# Mutating a minibinder against a Methylobacterium DUF995 protein

The target is a DUF995 domain-containing protein from Methylobacterium.

Target sequence: MGTGRRAAAVTLLVLASGSAPTGEAFRQLTASEIRARLVGKEVTDDVHWAYRFEPGGRLHVVSLGRARDARWRIDGNGLCLEADCCVQVWMVGNRVEFRRSDGTLPDEGVLQAPARRP

Starting binder sequence: GSKVFKVSRKAFEVLKAFDEEVVPSYPEFYIKFEARDGEYKVQFDVDSELGDIALEIIEKYKGQ

Predicted starting complex, target first:
Amino acid sequence: MGTGRRAAAVTLLVLASGSAPTGEAFRQLTASEIRARLVGKEVTDDVHWAYRFEPGGRLHVVSLGRARDARWRIDGNGLCLEADCCVQVWMVGNRVEFRRSDGTLPDEGVLQAPARRP
Amino acid sequence: GSKVFKVSRKAFEVLKAFDEEVVPSYPEFYIKFEARDGEYKVQFDVDSELGDIALEIIEKYKGQ
Repeated sequence: MGTGRRAAAVTLLVLASGSAPTGEAFRQLTASEIRARLVGKEVTDDVHWAYRFEPGGRLHVVSLGRARDARWRIDGNGLCLEADCCVQVWMVGNRVEFRRSDGTLPDEGVLQAPARRP
Repeated sequence: GSKVFKVSRKAFEVLKAFDEEVVPSYPEFYIKFEARDGEYKVQFDVDSELGDIALEIIEKYKGQ
């Protein structure tokens, strides 16, 4: 939020000097990091899919215009979603990639608080 | 089925715009995008009408 004082005009230089590069360096999460970051949250591309991770391995999925209940679990350094679909979780900030080894492109989304239920 | 394509930078940009305009209307269709190491890749279901349009975009901007 932080603009709007008279220093904003002088901040053209300050913004440039104060801007840290937002790297594209995704890092793979460990099992404990997956639990700490994802449980109680959702990952979504805001348009086509959302995965909401609940304690106890419950998963709410919206994908391809359909909603369903499923399960998640940690297996080694992977996150298994639904029936035996296991991915690596890579993150930078709140950006998330679910990466697979089967040649498909990653699902990229944003980690955020889950939508409040109606 | 869904297939992966390596595309030109221009095709990638046009497909992004197409995806933004299409998404509210066709929730069962979406395009995956990956830009990494100077390569631009997309993935979508080629057995659909919107997939045919995406393929036309790829060809139209080939080499750009």

All structures and binding outcomes here are computed predictions, not measurements.

## Helix 1 and the strands facing target L105

Candidate 1 carries V23H in the binder's helix 1 and E28N in a loop, and predicted affinity rises. V23 rests against target H48. H23 keeps that contact, reaches target V47, and hydrogen-bonds to both H48 and the V47 backbone. Position 28 only grazes target L64 before and after. The histidine ring, which can both pack and hydrogen-bond, is the likelier contributor, though neither mutation is tested alone. This candidate becomes the parent sequence.

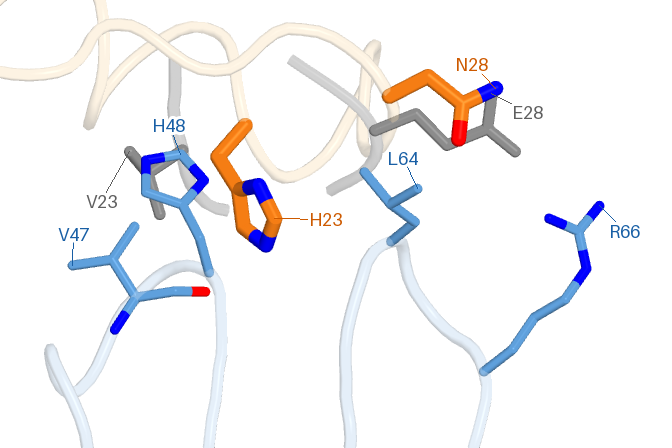
V23H and E28N near target V47, H48, L64 and R66, with old side chains in gray, new ones in orange and target residues in blue. In every panel, a dashed line is a polar contact in that particular model; the text counts only contacts that most of the models share.

Candidate 2 pairs V42L in strand 3 with K60L in helix 2, leaving predicted affinity about the same. Either residue at 42 merely brushes target L105, and position 60 has no lasting target contact. Binder H23 loses its hydrogen bond to target H48, which suggests that this bond is dispensable. The parent sequence is retained.

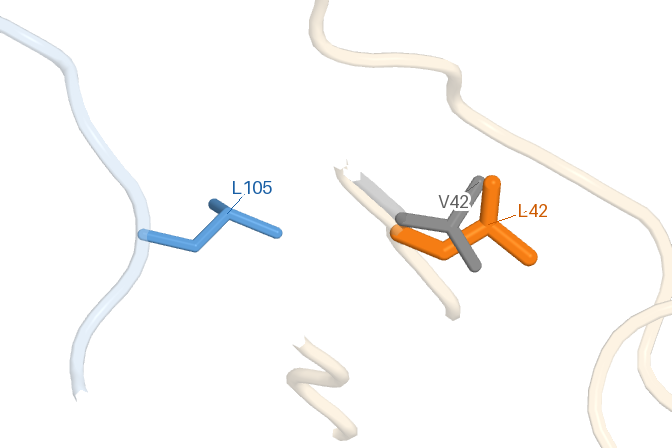
V42L beside target L105.

Candidate 3, with P24H in helix 1 and K41Y in strand 3, is predicted to impair binding. Tyrosine lies against target L105 as lysine does, and position 24 does not engage the target. Its neighbour H23, however, loses its packing with target H48 and its hydrogen bonds to H48 and the V47 backbone. Replacing the proline may alter how the helix presents H23. Neither mutation is kept.

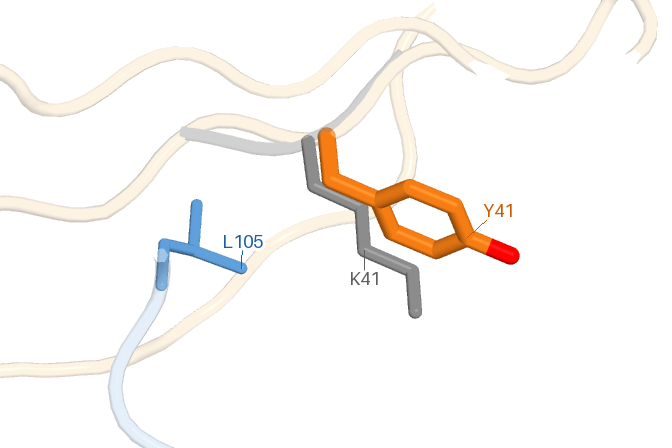
K41Y beside target L105.

Candidate 4 combines V4D in strand 1 with E34I in strand 2, and predicted affinity falls sharply. In the parent sequence, V4 contacts target L105, while E34 lies against L105 and P106. The candidate has no reliable modelled pose, so its new contacts are unknown. Placing a charged aspartate against a leucine is one plausible cost.

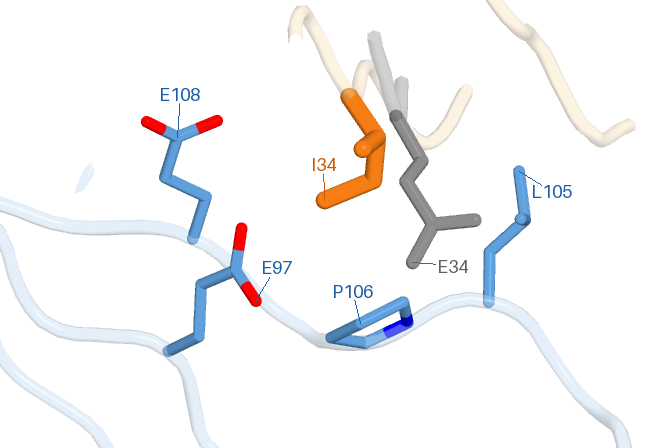
E34I with target E97, L105, P106 and E108.

In candidate 5, D19H in helix 1 and Q43R in strand 3 are predicted to impair binding severely. The parent's D19 hydrogen-bonds to target H48, and its Q43 fits against target T104 and L105 while bonding to the L105 backbone. The mutant cannot be placed with confidence. Arginine may be too long to reproduce the glutamine's bond, and histidine may be a poorer partner for H48 than aspartate.

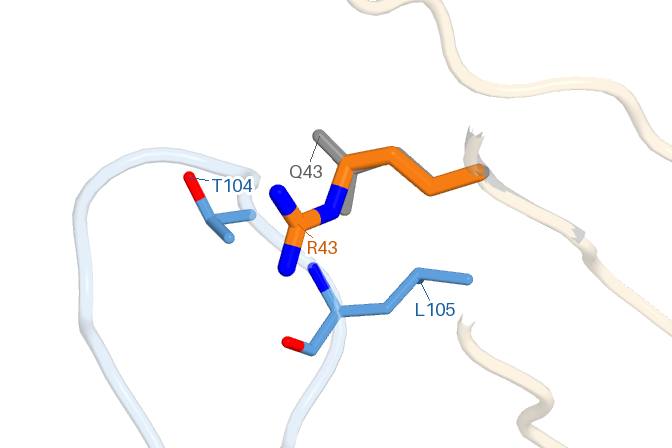
Q43R laid onto the parent's pose, near target T104 and L105.

## The Y30 loop and the charged contacts

Candidate 6 introduces D19L and the loop mutation Y30E, with a large fall in predicted affinity. Binder Y30 nestles against target H48 and W49 and hydrogen-bonds to W49 and D107. Glutamate lacks the ring and would bring negative charge toward D107, while leucine cannot replace the bond from D19 to target H48. Either could matter, but no dependable pose emerges to distinguish them.

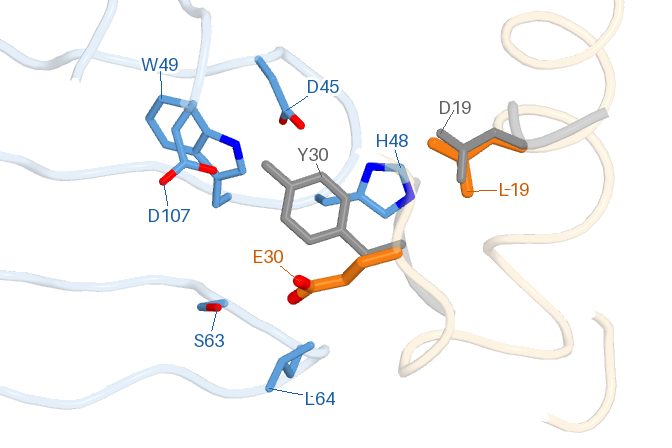
Y30E and D19L with target D45, H48, W49, S63, L64 and D107.

Candidate 7 alters strand 2 through K32H and E34I, and predicted affinity drops steeply. Binder K32 runs along target L105, hydrogen-bonds to its backbone and forms a salt bridge with target D107. Histidine is shorter and mostly neutral, so it is unlikely to fill all these roles. The binding mode is uncertain, and E34I, shared with candidate 4, may also contribute.

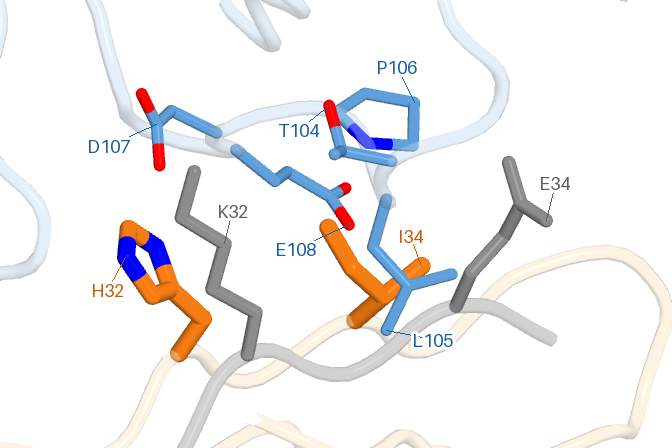
K32H and E34I along target T104 through E108.

R36E in strand 2 and K41L in strand 3 make up candidate 8, which is predicted to bind far more weakly. The parent's R36 forms a salt bridge with target E97, despite the like charge of target R99 nearby, and its K41 leans on target L105. Charge reversal could suit R99 but would repel E97. Without a trustworthy pose, that cost cannot be separated from the effect of K41L.

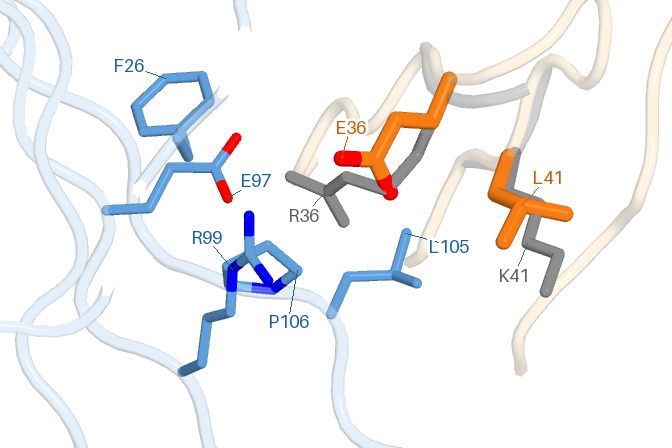
R36E and K41L laid onto the parent's pose, with target F26, E97, R99, L105 and P106.

Candidate 9 carries D19E and Y30R, and predicted affinity falls. The binder adopts a different pose, in which neither new residue holds a contact with the target. Their predecessors' links to target H48, W49 and D107 are gone. Although glutamate preserves the charge at 19 and arginine could in principle pair with D107, charge alone appears insufficient here.

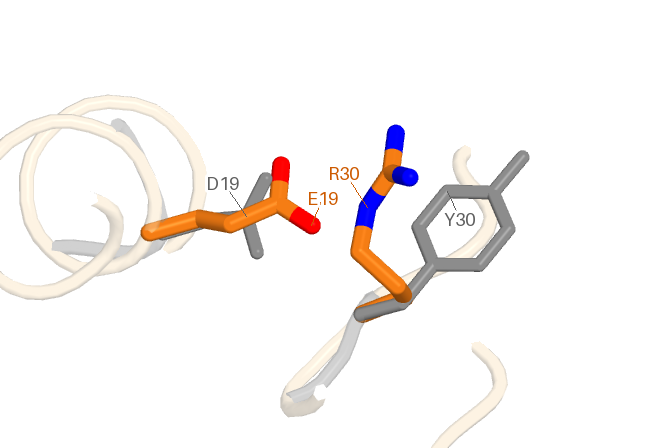
Y30R and D19E with the old binder laid onto the new pose, where no target residue is near enough to draw.

Candidate 10, combining D19T and Q43W, is predicted to impair binding greatly. No well-defined complex results. Threonine may not reach target H48 as aspartate does, and a bulky indole may not fit where glutamine meets the target L105 backbone. As in candidate 5, the two positions change together, so their shares are unresolved.

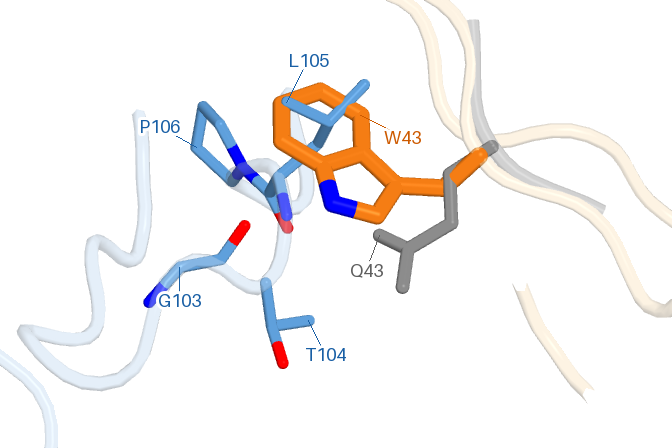
Q43W laid onto the parent's pose, near target G103, T104, L105 and P106.

## Strands 1 and 2 beside target L105 and P106

With V4M and F33Y, candidate 11 shows lower predicted affinity. Methionine preserves valine's contact with target L105. The tyrosine in strand 2 skims target P106, as phenylalanine does, and also brushes E108. Binder H23 loses its bond to target H48, but candidate 2 tolerates that loss, so the contacts do not explain the decline. Candidate 1 remains the parent sequence.

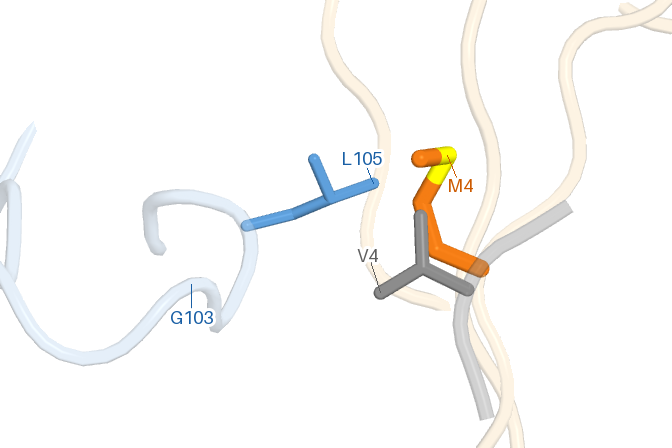
V4M near target G103 and L105.

Candidate 12 carries F33S and E34L and is predicted to improve binding. Position 33 stays peripheral, trading a faint contact with target P106 for one with L105. L34 packs against both residues, as E34 does, and a nonpolar side chain plausibly suits them better than a carboxylate. Isoleucine at 34 appears in candidates 4 and 7 without such a gain, perhaps because of its different branching or its partner mutations.

The predicted gain comes despite the loss of the H23 bond to target H48 and the K32 contact with target T104, and it cannot be assigned to either mutation alone. Both enter the parent sequence.

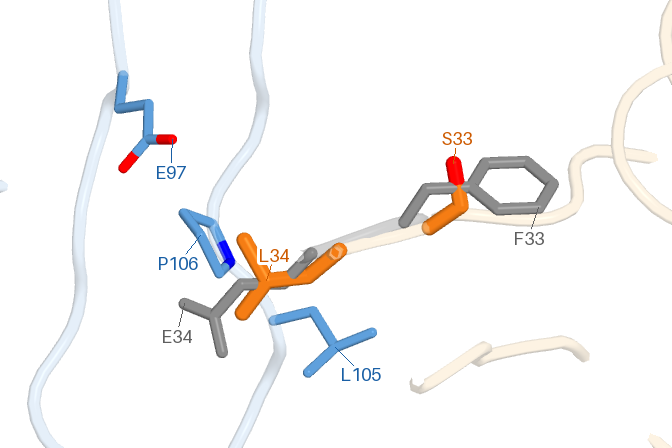
E34L and F33S with target E97, L105 and P106.

## The loop and helix facing target V47 to W49

Candidate 13 joins the loop mutation P27R to the reversion S33F, and predicted affinity falls a long way. P27 lightly touches target L64 and G65, whereas R27 grazes H48, and the restored F33 has no stable target contact. Binder D19 loses its bond to target H48, and Y30 its packing against target W49. The rigid proline may help position this region, although the reversion could share responsibility.

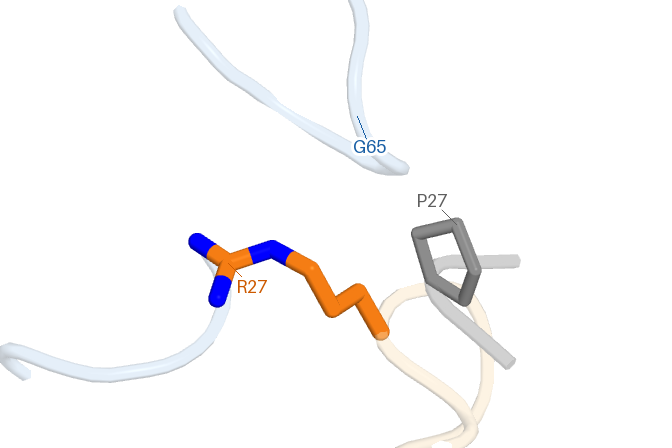
P27R near target G65.

Y30L and V42D, in candidate 14, are predicted to weaken binding substantially. The binder takes up another pose, with neither residue maintaining contact with the target. Leucine lacks the aromatic ring and hydroxyl with which Y30 engages target H48, W49 and D107. V42 has only a glancing contact with target L105, so a charge there may act by disturbing the binder's own fold.

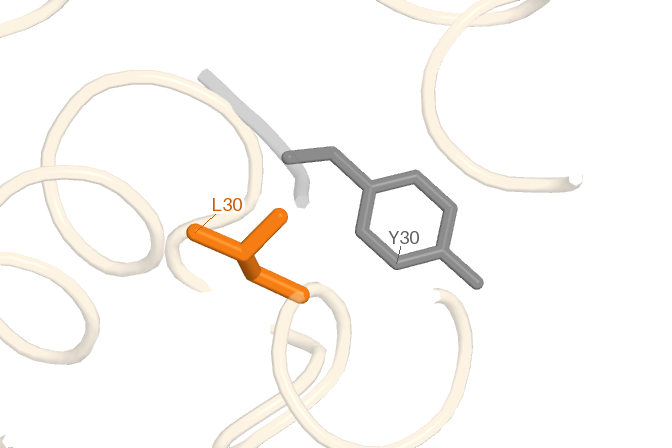
Y30L with the old binder laid onto the new pose, with no target residue within drawing range.

Candidate 15 contains H23N and K41I, and its predicted affinity declines. N23 still touches target V47 but lacks histidine's bond to that residue's backbone and its packing with H48. I41 stays against target L105, yet the pose shifts and binder V4 loses its contact with L105. The smaller asparagine may span V47 and H48 less well than histidine. The parent sequence is still candidate 12.

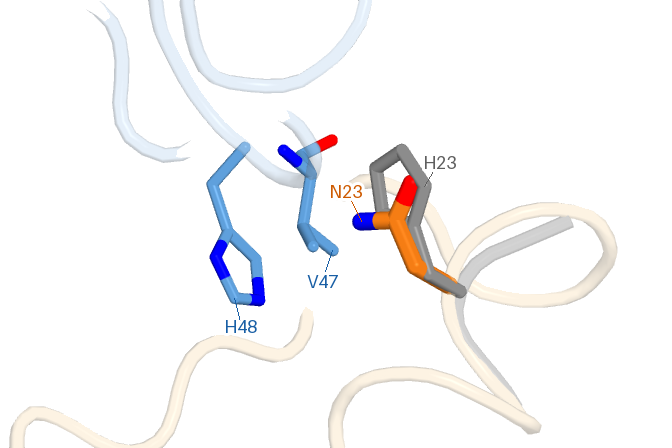
H23N beside target V47 and H48.

## Strand 3 and the polar contacts across the site

Candidate 16 tests P27H with K32V, and predicted affinity is much lower. Its placement on the target is unresolved. Valine cannot supply lysine's salt bridge to target D107 or its side-chain bond to the L105 backbone, consistent with the result for K32H. The loop also loses its proline near target L64 and G65, as in candidate 13, so both mutations are suspect.

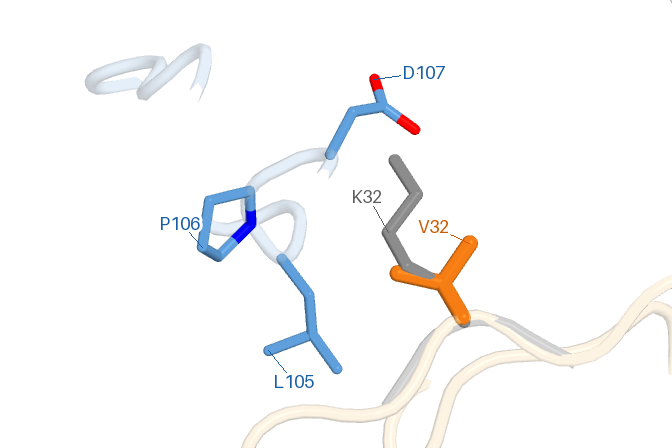
K32V laid onto the parent's pose, with target L105, P106 and D107.

Candidate 17 combines V42L with the loop mutation E49P, and predicted affinity rises. Position 42 remains in marginal contact with target L105, and binder position 49 has no persistent target contact in either form, so the contacts offer no explanation. V42L makes little difference alongside K60L in candidate 2, which hints that proline helps by stiffening the loop, but the backgrounds differ. Both mutations are carried forward into the parent sequence.

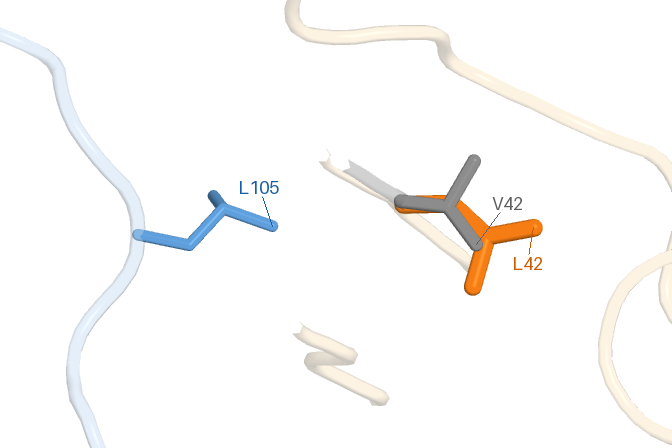
V42L next to target L105.

Candidate 18, with H23R and Q43E, is predicted to impair binding. R23 contacts target V47 and hydrogen-bonds to H48, but gives up histidine's bond to the V47 backbone and its packing with H48. E43 retains glutamine's contacts with target T104 and L105 while adding negative charge. Elsewhere, binder E20 loses its contact with target V47, and Y30 its bond to target D107. The longer arginine may displace these neighbours, though the new charge at 43 could also be costly.

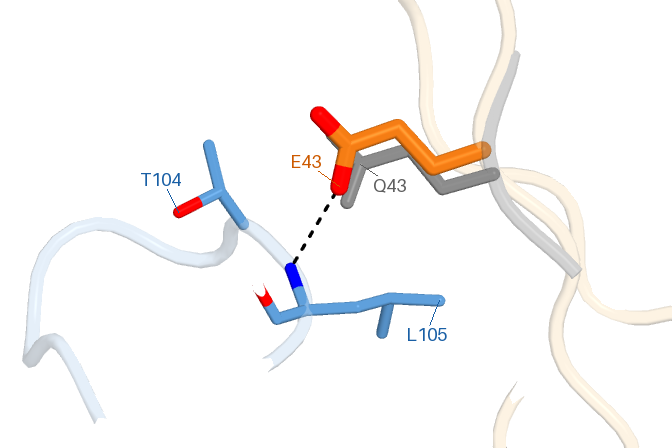
Q43E with target T104 and L105.

In candidate 19, N28I and R36L produce a large drop in predicted affinity. I28, like N28, only skims target L64. L36 loses the salt bridge to target E97 and finds no replacement, while binder P27 gains a contact with target G65. Together with candidate 8, this suggests that arginine's attraction to E97 outweighs any repulsion from target R99.

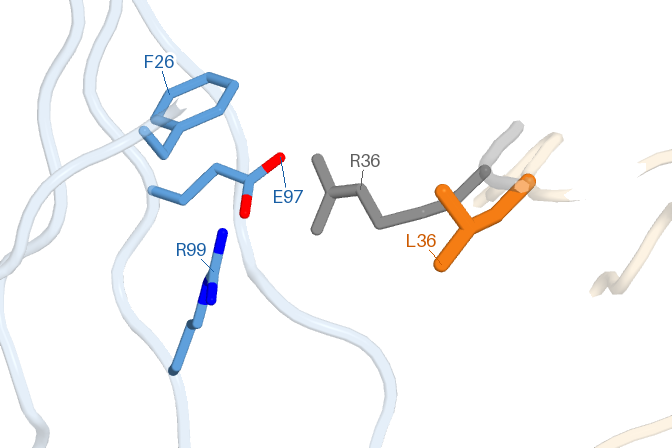
R36L with target F26, E97 and R99.

## The interface as a whole

Candidate 17 is the best design overall, carrying V23H, E28N, F33S, E34L, V42L and E49P. It is predicted to bind far better than the starting sequence, and its interface is modelled with confidence.

Final binder sequence: GSKVFKVSRKAFEVLKAFDEEVHPSYPNFYIKSLARDGEYKLQFDVDSPLGDIALEIIEKYKGQ

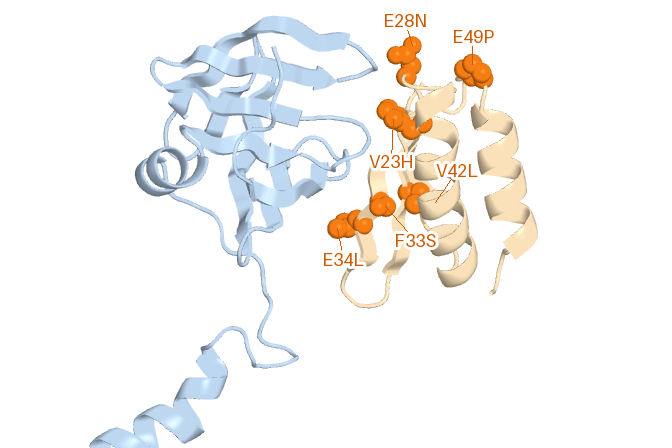
The final complex, with the target in pale blue, the binder in pale orange and side chains that differ from the start as orange spheres.

The predictions favor a binder whose strands gather around target L105, using V4, L34 and the long side chain of K41 for packing, with K32 and Q43 also bonding to the L105 backbone. They favor long, positive side chains at 32 and 36 to pair with target D107 and E97, respectively. Around target V47, H48 and W49, they prefer rings that also hydrogen-bond, namely histidine at 23 and tyrosine at 30, supported by the bond from D19 to H48 and the packing of E20 against V47. S33, L42 and P49 accompany predicted gains without a clear contact role.

The changes to avoid are removing the positive charge at 32 or 36, replacing D19, H23 or Y30, placing aspartate at 4 or 42, and putting a bulky or charged residue at 43. Replacing K41 or the prolines at 24 and 27 also accompanies weaker predicted binding. Because every candidate carries paired mutations, these preferences for individual positions remain inferences.